Scientist: The target is a conjugal transfer protein of the TrbM/KikA/MpfK family from Paraburkholderia, and this chain may be only one domain of it. Target sequence: MKKVIATLVIAASGFVIDTSAHASDACETIICLAGLLQGSGGGSECDSAVAEYFDIVPTRHGHPDLSAMPKQRLAFLNQCSSDVGTWKTDINNAYGQTY
The binder is a nanobody, numbered straight along the chain rather than by an antibody scheme. Starting binder: QVQLVESGGGSVQPGESLRLSCQASGRVSSPIKMAWYRQAPGKQRELVARIKSSGGTSYGDSAWGRFTISRDNTRNTVYLQMTSLNVEDTAVYYCNGLIRSDDEGPGIQPYWGRGTQVTVSS

Here is the predicted structure of the unmutated complex.
């Protein structure tokens, strides 16, 4: 266990964190939004991950496209390859058209 | 409860500039994002500009290159600097914020200001 912690510190160096940001961002977004749905919401550490989901606001002829918005948001959540049960659909049902 | 209050609207001539302000009042949690929308008579509401909590911005086609959204974190205020105004910019401009609320539903909801009129005429 102590050797695993030391290995994670080396593997989790600042450069490694930057290179995994895209896939990690979608998984972090799911964790943060699931917490928000459960009434706990993360602190400031969740602000950017939550904002990334809600910043997906496609427009059609200048107007928010409420058909495309949940589809594109779900595609973003699907970048997380981890098994997160029903959280992708639960989040997207709750927030998919919120802008 | 959070309220968004727009100001700075008015009547101007084509080619002139205006600066709109939107101040959040009440018990504000950090906003997830802020935006400006507008609605001209007989048209649907359209996106003008938005700004994320991180500071990243994006613009609707009608605003690109002429309008600038900015935020003053110390005053809970978002601005829209409008330059090179033309008659087609005549509309009611609405401030929009997506803000966490502890008192309602899933914990995030949209807030809308009542709007400020911008009229461009010669």
């Amino acid at each position: 266990m102590k050797k695993v912690i030391a290995t994670l510190v080396i593997a989790a160096s600042g450069f490694v964190i930057d290179t995994s940001a895209h896939a990690s961002d979608a998984c972090e977004t799911i964790i943060c939004l699931a917490g928000l749905l459960q009434g706990s919401g993360g602190g400031s550490e969740c602000d950017s991950a939550v904002a990334e989901y809600f910043d997906i606001v496609p427009t059609r002829h200048g107007h928010p496209d409420l058909s495309a918005m949940p589809k594109q948001r779900l595609a973003f959540l699907n970048q997380c390859s981890s098994d997160v049960g029903t959280w992708k659909t639960d989040i997207n049902n709750a927030y998919g058209q919120t802008y | 409860q959070v309220q968004l209050v727009e100001s700075g609207g008015g009547s101007v001539q084509p080619g002139e500039s205006l600066r709109l302000s939107c101040q959040a009042s009440g018990r504000v949690s950090s906003p997830i994002k802020m935006a400006w929308y507008r609605q001209a008579p007989g048209k649907q509401r359209e996106l003008v500009a938005r700004i994320k909590s991180s500071g990243g911005t994006s613009y609707g086609d009608s605003a690109w290159g002429r309008f600038t959204i900015s935020r003053d974190n110390t005053r809970n205020t978002v601005y829209l600097q409008m330059t090179s105004l033309n008659v087609e910019d005549t509309a009611v401009y609405y401030c929009n914020g997506l803000i966490r609320s502890d008192d309602e539903g899933p914990g995030i909801q949209p807030y809308w200001g009542r709007g400020t009129q911008v009229t461009v005429s010669s």
How does it sit?

Colleague: Every pose and every outcome here comes from a model's prediction; nothing has been measured. In the predicted pose, the binder reaches the target with its loops and with one side of its framework. In CDR1, binder I32 rests on target A51, and K33 hydrogen-bonds to the backbone of F54. In CDR2, K52 forms a salt bridge with target D55. In CDR3, L98 lies against F54, and I108 sits on L36 and V50. The framework covers a target loop: Y37 packs on P64 and Y99, W112 on Y99, Q44 and E46 on H63, while R45 and L47 make backbone hydrogen bonds to H63 and G62.

Scientist: The first round is S30R, in CDR1. A small polar side chain becomes a long, positive one. What happens?

Colleague: Predicted affinity stays about where it was, so the starting design remains the current lead. S30 has no lasting contact with the target, whereas R30 lies along target D47 and forms a salt bridge with it. Opposite charges suit each other, but the new contact brings no predicted gain, and the pose doesn't show why.

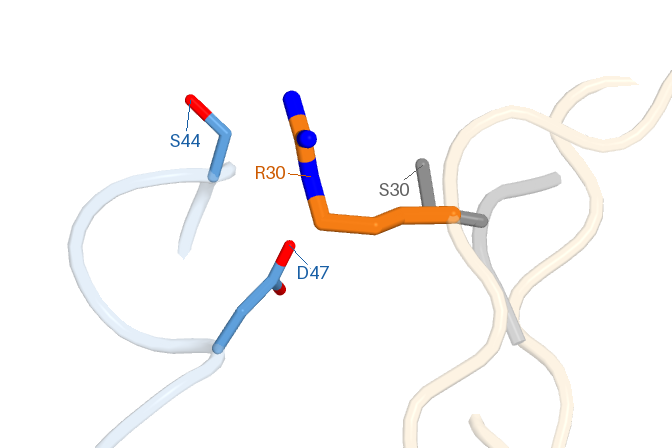
Close-up of S30R, with the old side chain in gray, the new one in orange and target residues S44 and D47 in blue. Only one of the repeated predictions is pictured each time, with dashes for its possible hydrogen bonds; the text follows the consensus of the predictions, so the two can differ.

Scientist: Next, I108L in CDR3, which keeps the side chain greasy but changes its shape.

Colleague: It comes out level in the prediction, and the lead is unchanged. I108 packs on target L36 and V50; L108 shifts to D47, V50 and A51. Binder P106 and Q109 now cover L36, and W112 hydrogen-bonds to the backbone of Y99. Probably one greasy side chain simply replaces another here.

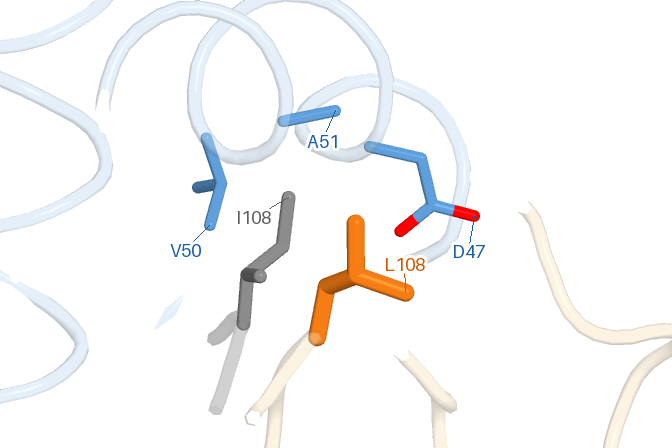
Close-up of I108L, the old binder laid onto the new pose, with target residues D47, V50 and A51.

Scientist: And I108V, a slightly smaller greasy side chain at the same place?

Colleague: No real change in predicted affinity, so I108 stays. V108 keeps its contact with target L36 and swaps V50 for F54. As with leucine, the likely reason is that the side chain is still greasy and still finds greasy neighbors.

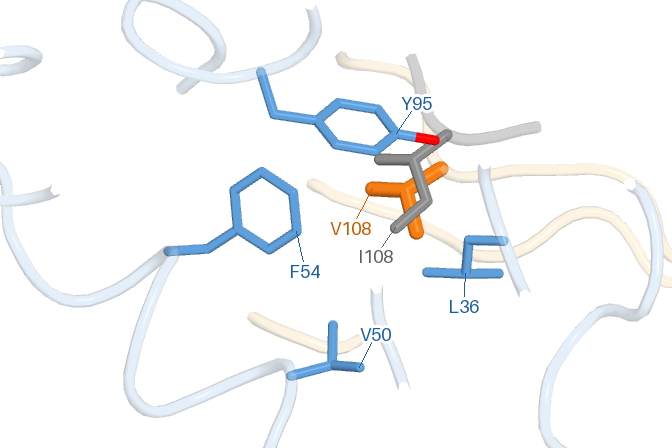
Close-up of I108V, with target residues L36, V50, F54 and Y95.

Scientist: L98R, also in CDR3, is a bigger jump: greasy to positively charged.

Colleague: Even so, it is neither superior nor inferior by the score, and L98 stays in the current lead. L98 packs on target F54. R98 still does, and adds packing on Y99 plus hydrogen bonds to T98, both its side chain and its backbone. Arginine's long chain can lie on an aromatic ring while its charged end bonds elsewhere, which may be why the swap is tolerated.

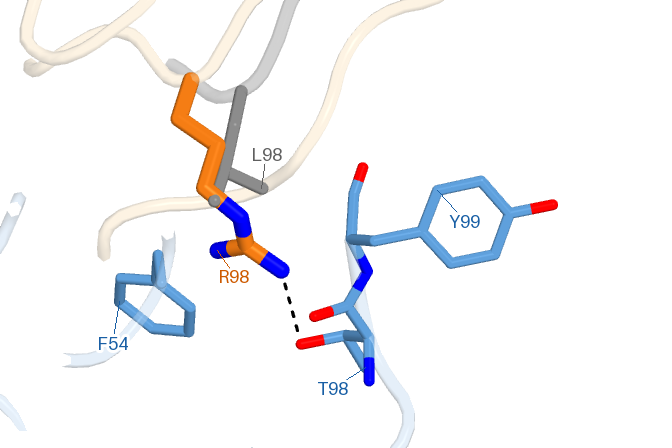
Close-up of L98R, with target residues F54, T98 and Y99.

Scientist: Back to position 108, now with I108D, a short, negative side chain.

Colleague: This one is predicted to bind far worse, and it is dropped. The starting isoleucine packs on target L36 and V50; with D108 the model can't settle on a placement for the binder, so there are no new contacts to read. A likely reason is that a negative charge is a poor replacement for a greasy side chain against greasy residues.

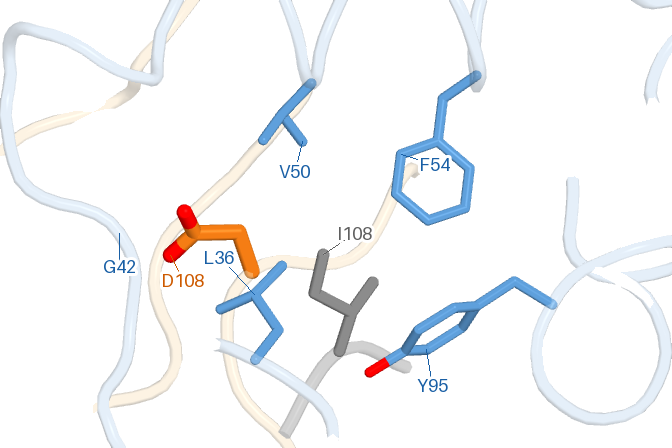
Close-up of I108D, with target residues L36, G42, V50, F54 and Y95.

Scientist: P106N, nearby in CDR3, trades a rigid proline for a polar side chain.

Colleague: The prediction puts it on a par with the lead, which doesn't change. P106 only grazes target L36 and Y95, and N106 only grazes G41. Elsewhere, binder R50 gains a hydrogen bond to the backbone of D55. With so little contact before or after, a flat result is unsurprising.

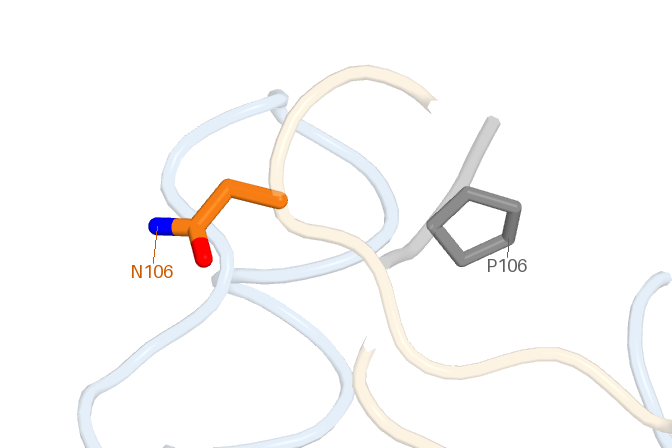
Close-up of P106N, the old binder laid onto the new pose, with no target residue close enough to be drawn.

Scientist: S58N, in CDR2, swaps one polar side chain for a somewhat larger one.

Colleague: Predicted affinity holds steady, and S58 stays. Neither S58 nor N58 keeps any contact with the target, so this position probably lies outside the working interface.

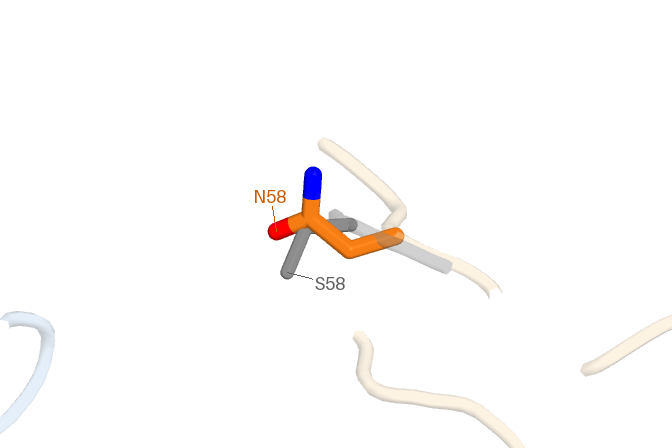
Close-up of S58N, with no target residue close enough to be drawn.

Scientist: P110D is near the end of CDR3. Proline gives way to a negative charge.

Colleague: It falls far behind in the prediction, and P110 stays. That proline makes only light contact with target T98 and Y99, and the variant yields no pose the model trusts. So small a contact doesn't explain so large a drop. Proline does stiffen a backbone, so the loop's shape may be what suffers, but that is a guess.

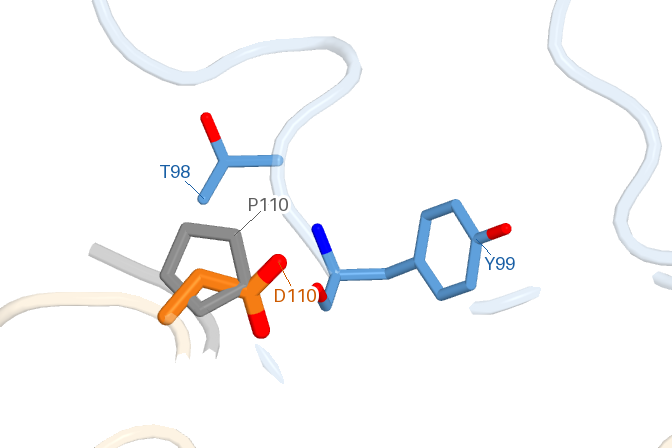
Close-up of P110D, the variant laid onto the earlier design's pose, with target residues T98 and Y99.

Scientist: R100K, in the middle of CDR3, keeps the positive charge on a different side chain.

Colleague: The two are predicted to bind equally well, so R100 stays. In the lead, R100 has no lasting contact. K100 forms a salt bridge with target D47 and a hydrogen bond to the backbone of G42, and binder S30 also hydrogen-bonds to D47. The charges match well, yet as with S30R, a new salt bridge to D47 brings no predicted gain.

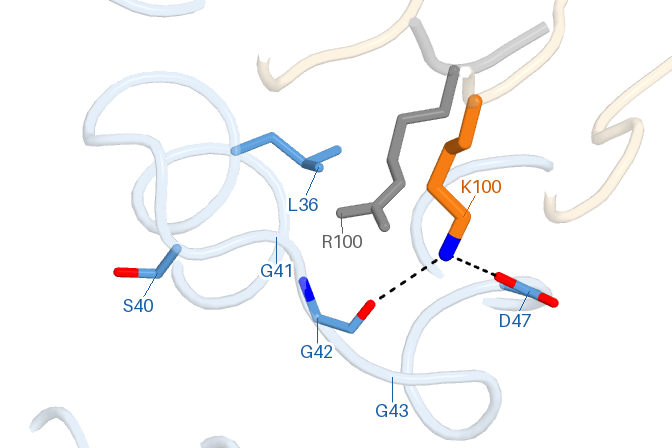
Close-up of R100K, with target residues L36, S40, G41, G42, G43 and D47.

Scientist: P110H returns to the proline position with an aromatic, polar side chain.

Colleague: Predicted affinity drops sharply, and the lead stands. P110's light touch on target T98 and Y99 is replaced by nothing readable, since the model again fails to place the binder with confidence. Histidine isn't negative like aspartate, so charge alone can't account for both losses; what the two share is the missing proline.

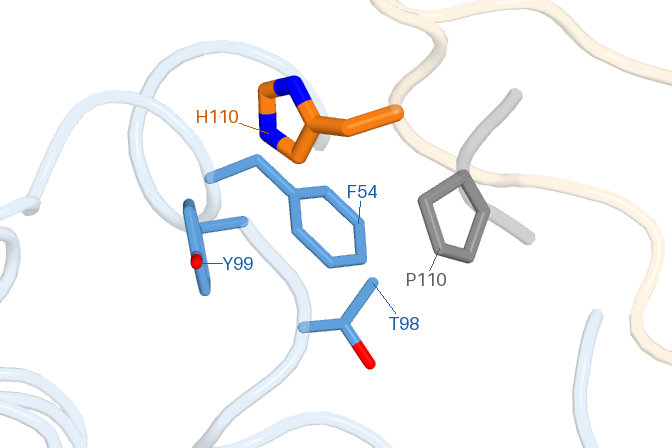
Close-up of P110H, with target residues F54, T98 and Y99.

Scientist: R100M takes the charge off position 100 and puts a flexible, greasy side chain there.

Colleague: Again there is no meaningful difference by the score, and R100 is kept. Where R100 holds on to nothing, M100 packs on target L36, a sensible greasy pairing. Position 100 seems to accept quite different chemistry.

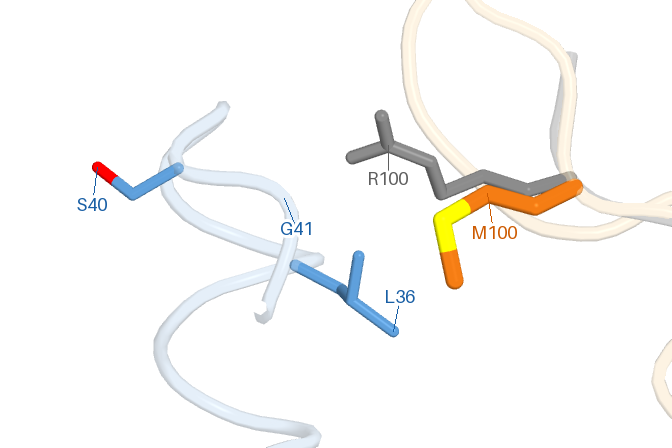
Close-up of R100M, with target residues L36, S40 and G41.

Scientist: N96M, at the start of CDR3, also goes from polar to greasy.

Colleague: This variant is much inferior by the score, and N96 stays. N96 merely brushes target Y99, and with M96 the model finds no dependable pose. The contacts don't explain the loss. The asparagine may matter more to the binder's own fold than to the target, but nothing here shows that.

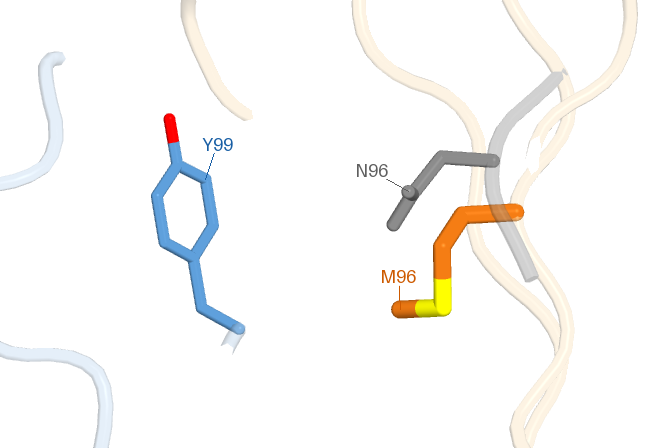
Close-up of N96M, with target residue Y99.

Scientist: K52R, in CDR2, exchanges one positive side chain for another.

Colleague: It matches the lead in predicted affinity, so K52 remains. Both K52 and R52 pack on target D55 and form a salt bridge with it, and with R52 in place, binder K33 also packs on F54. The key pairing of charges is the same either way, which fits the flat result.

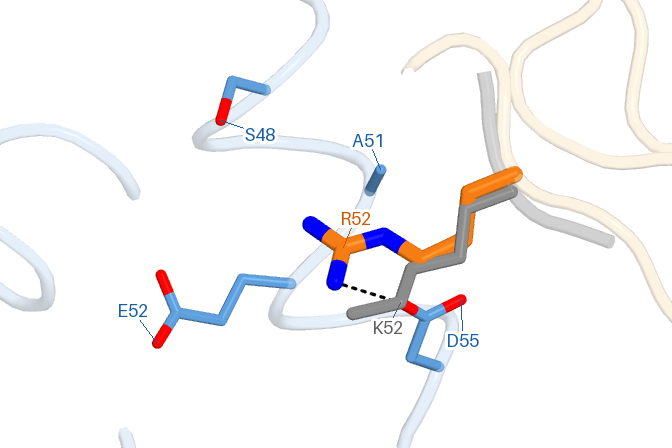
Close-up of K52R, with target residues S48, A51, E52 and D55.

Scientist: L98D puts a negative charge where arginine was tried earlier.

Colleague: It is predicted to bind far worse, and L98 stays. L98 packs on target F54; D98 leaves the model without a pose it can stand behind. Arginine was tolerated here, so charge as such isn't the problem. Aspartate is short and negative, and probably can't cover the ring as leucine or arginine does.

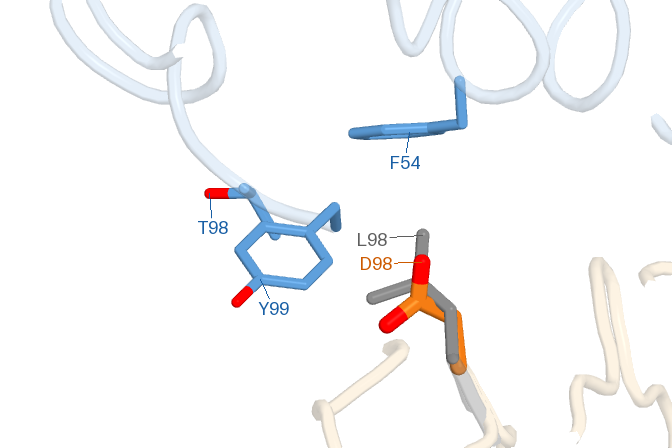
Close-up of L98D, the variant laid onto the earlier design's pose, with target residues F54, T98 and Y99.

Scientist: K33R, in CDR1, is another lysine-to-arginine substitution.

Colleague: It comes out ahead in the prediction, by a clear margin, and becomes the current lead. K33 hydrogen-bonds to the backbone of target F54, whereas R33 forms a salt bridge with D55. Binder I108 also picks up packing on A51. Pairing a positive side chain with that acid is a plausible source of the gain.

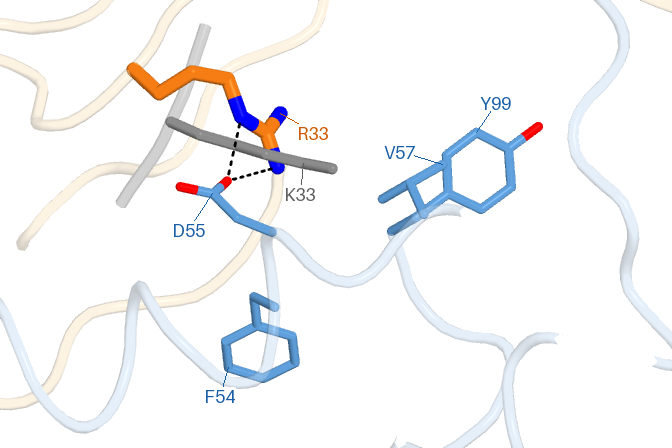
Close-up of K33R, with target residues F54, D55, V57 and Y99.

Scientist: With K33R carried forward, the next round is P110Y, a large aromatic in place of the proline.

Colleague: Predicted affinity falls a long way, so K33R alone remains the lead. In this lead P110 packs on target F54, T98 and Y99, a fuller contact than at the start. Y110 gives no confident placement, even though an aromatic could in principle suit those rings. Aspartate, histidine and tyrosine have little in common except that none is proline.

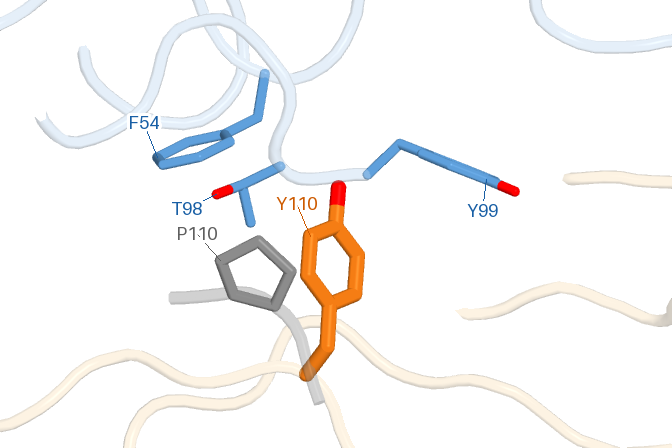
Close-up of P110Y, with target residues F54, T98 and Y99.

Scientist: I32R, next door to R33 in CDR1, turns a greasy side chain into a long, positive one.

Colleague: Predicted affinity is much higher, and the lead becomes I32R/K33R. In the previous lead I32 packs on target D47, an acid that offers a greasy side chain little. R32 instead hydrogen-bonds to S48, while I108 loses its packing on A51. A polar partner for a polar residue is a reasonable part of the explanation, but one hydrogen bond hardly accounts for so large a gain.

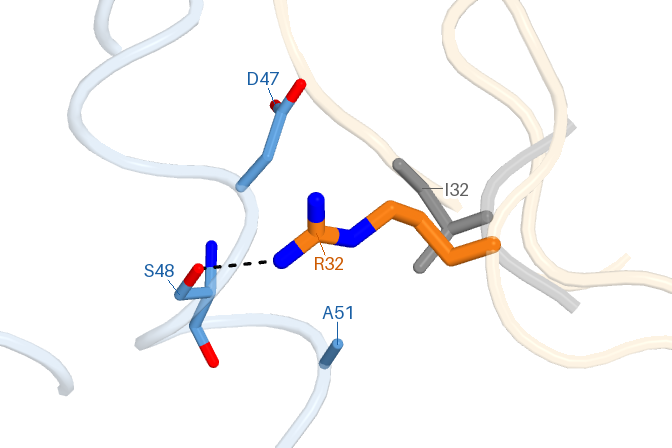
Close-up of I32R, with target residues D47, S48 and A51.

Scientist: Now P106R, on top of I32R/K33R, adds a positive charge in CDR3.

Colleague: It ties with the lead in the prediction, so P106 stays. P106 packs on target S40 and G41, while R106 only skims L36 and G41. Losing that modest contact costs nothing by the score, in line with the earlier asparagine result.

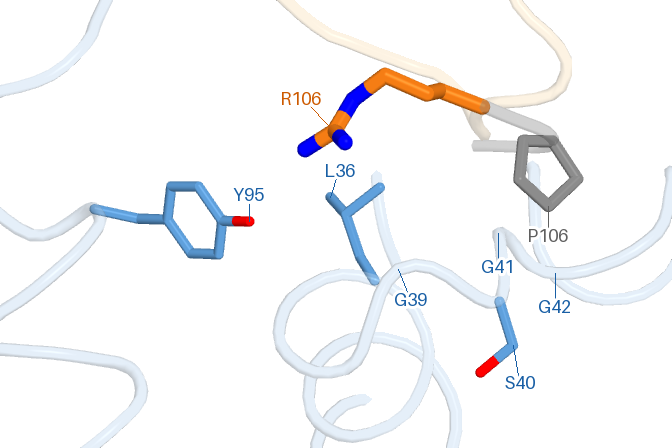
Close-up of P106R, with target residues L36, G39, S40, G41, G42 and Y95.

Scientist: Which design is the best overall, then?

Colleague: I32R/K33R, which is predicted to bind far better than the starting design, though the model is only moderately sure of its interface. Final binder: QVQLVESGGGSVQPGESLRLSCQASGRVSSPRRMAWYRQAPGKQRELVARIKSSGGTSYGDSAWGRFTISRDNTRNTVYLQMTSLNVEDTAVYYCNGLIRSDDEGPGIQPYWGRGTQVTVSS

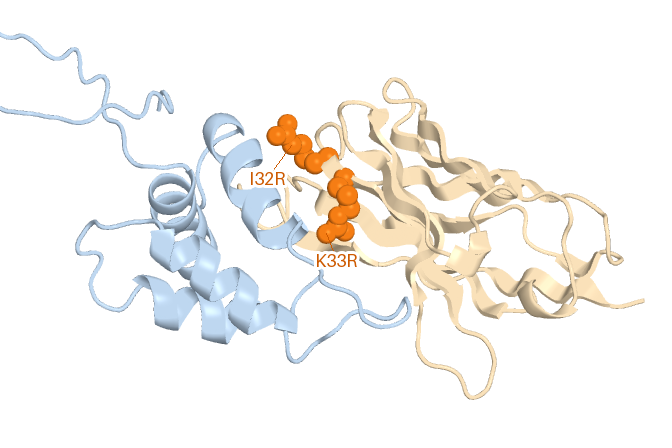
The whole final complex, with the target in pale blue, the binder in pale orange and the side chains that differ from the start as orange spheres.

Scientist: What does this target want from a binder?

Colleague: The predictions favor arginine at binder positions 32 and 33. In the final pose R32 hydrogen-bonds to target S48, and R33 reaches both D55 and the backbone of F54. Positive charge suits this acidic stretch, but not every new salt bridge pays: S30R and R100K both reach D47 without a predicted gain. At 52, lysine and arginine do equally well.

CDR3 needs greasy cover. Position 108 accepts isoleucine, leucine or valine, and 98 accepts leucine or arginine; aspartate is predicted to be very costly at both. Keep P110, since all three replacements fail badly, and keep N96, though only methionine has been tried there. Positions 30, 58, 100 and 106 look forgiving. In the final pose, R100 does bond to D47 and to the backbone of G42 and G43, but its replacements were tried only in the starting design.

The framework side, Y37, Q44, R45, L47 and W112, holds the target around G62, H63, P64 and Y99. No round changes those residues, so leaving them alone is caution, not a tested lesson.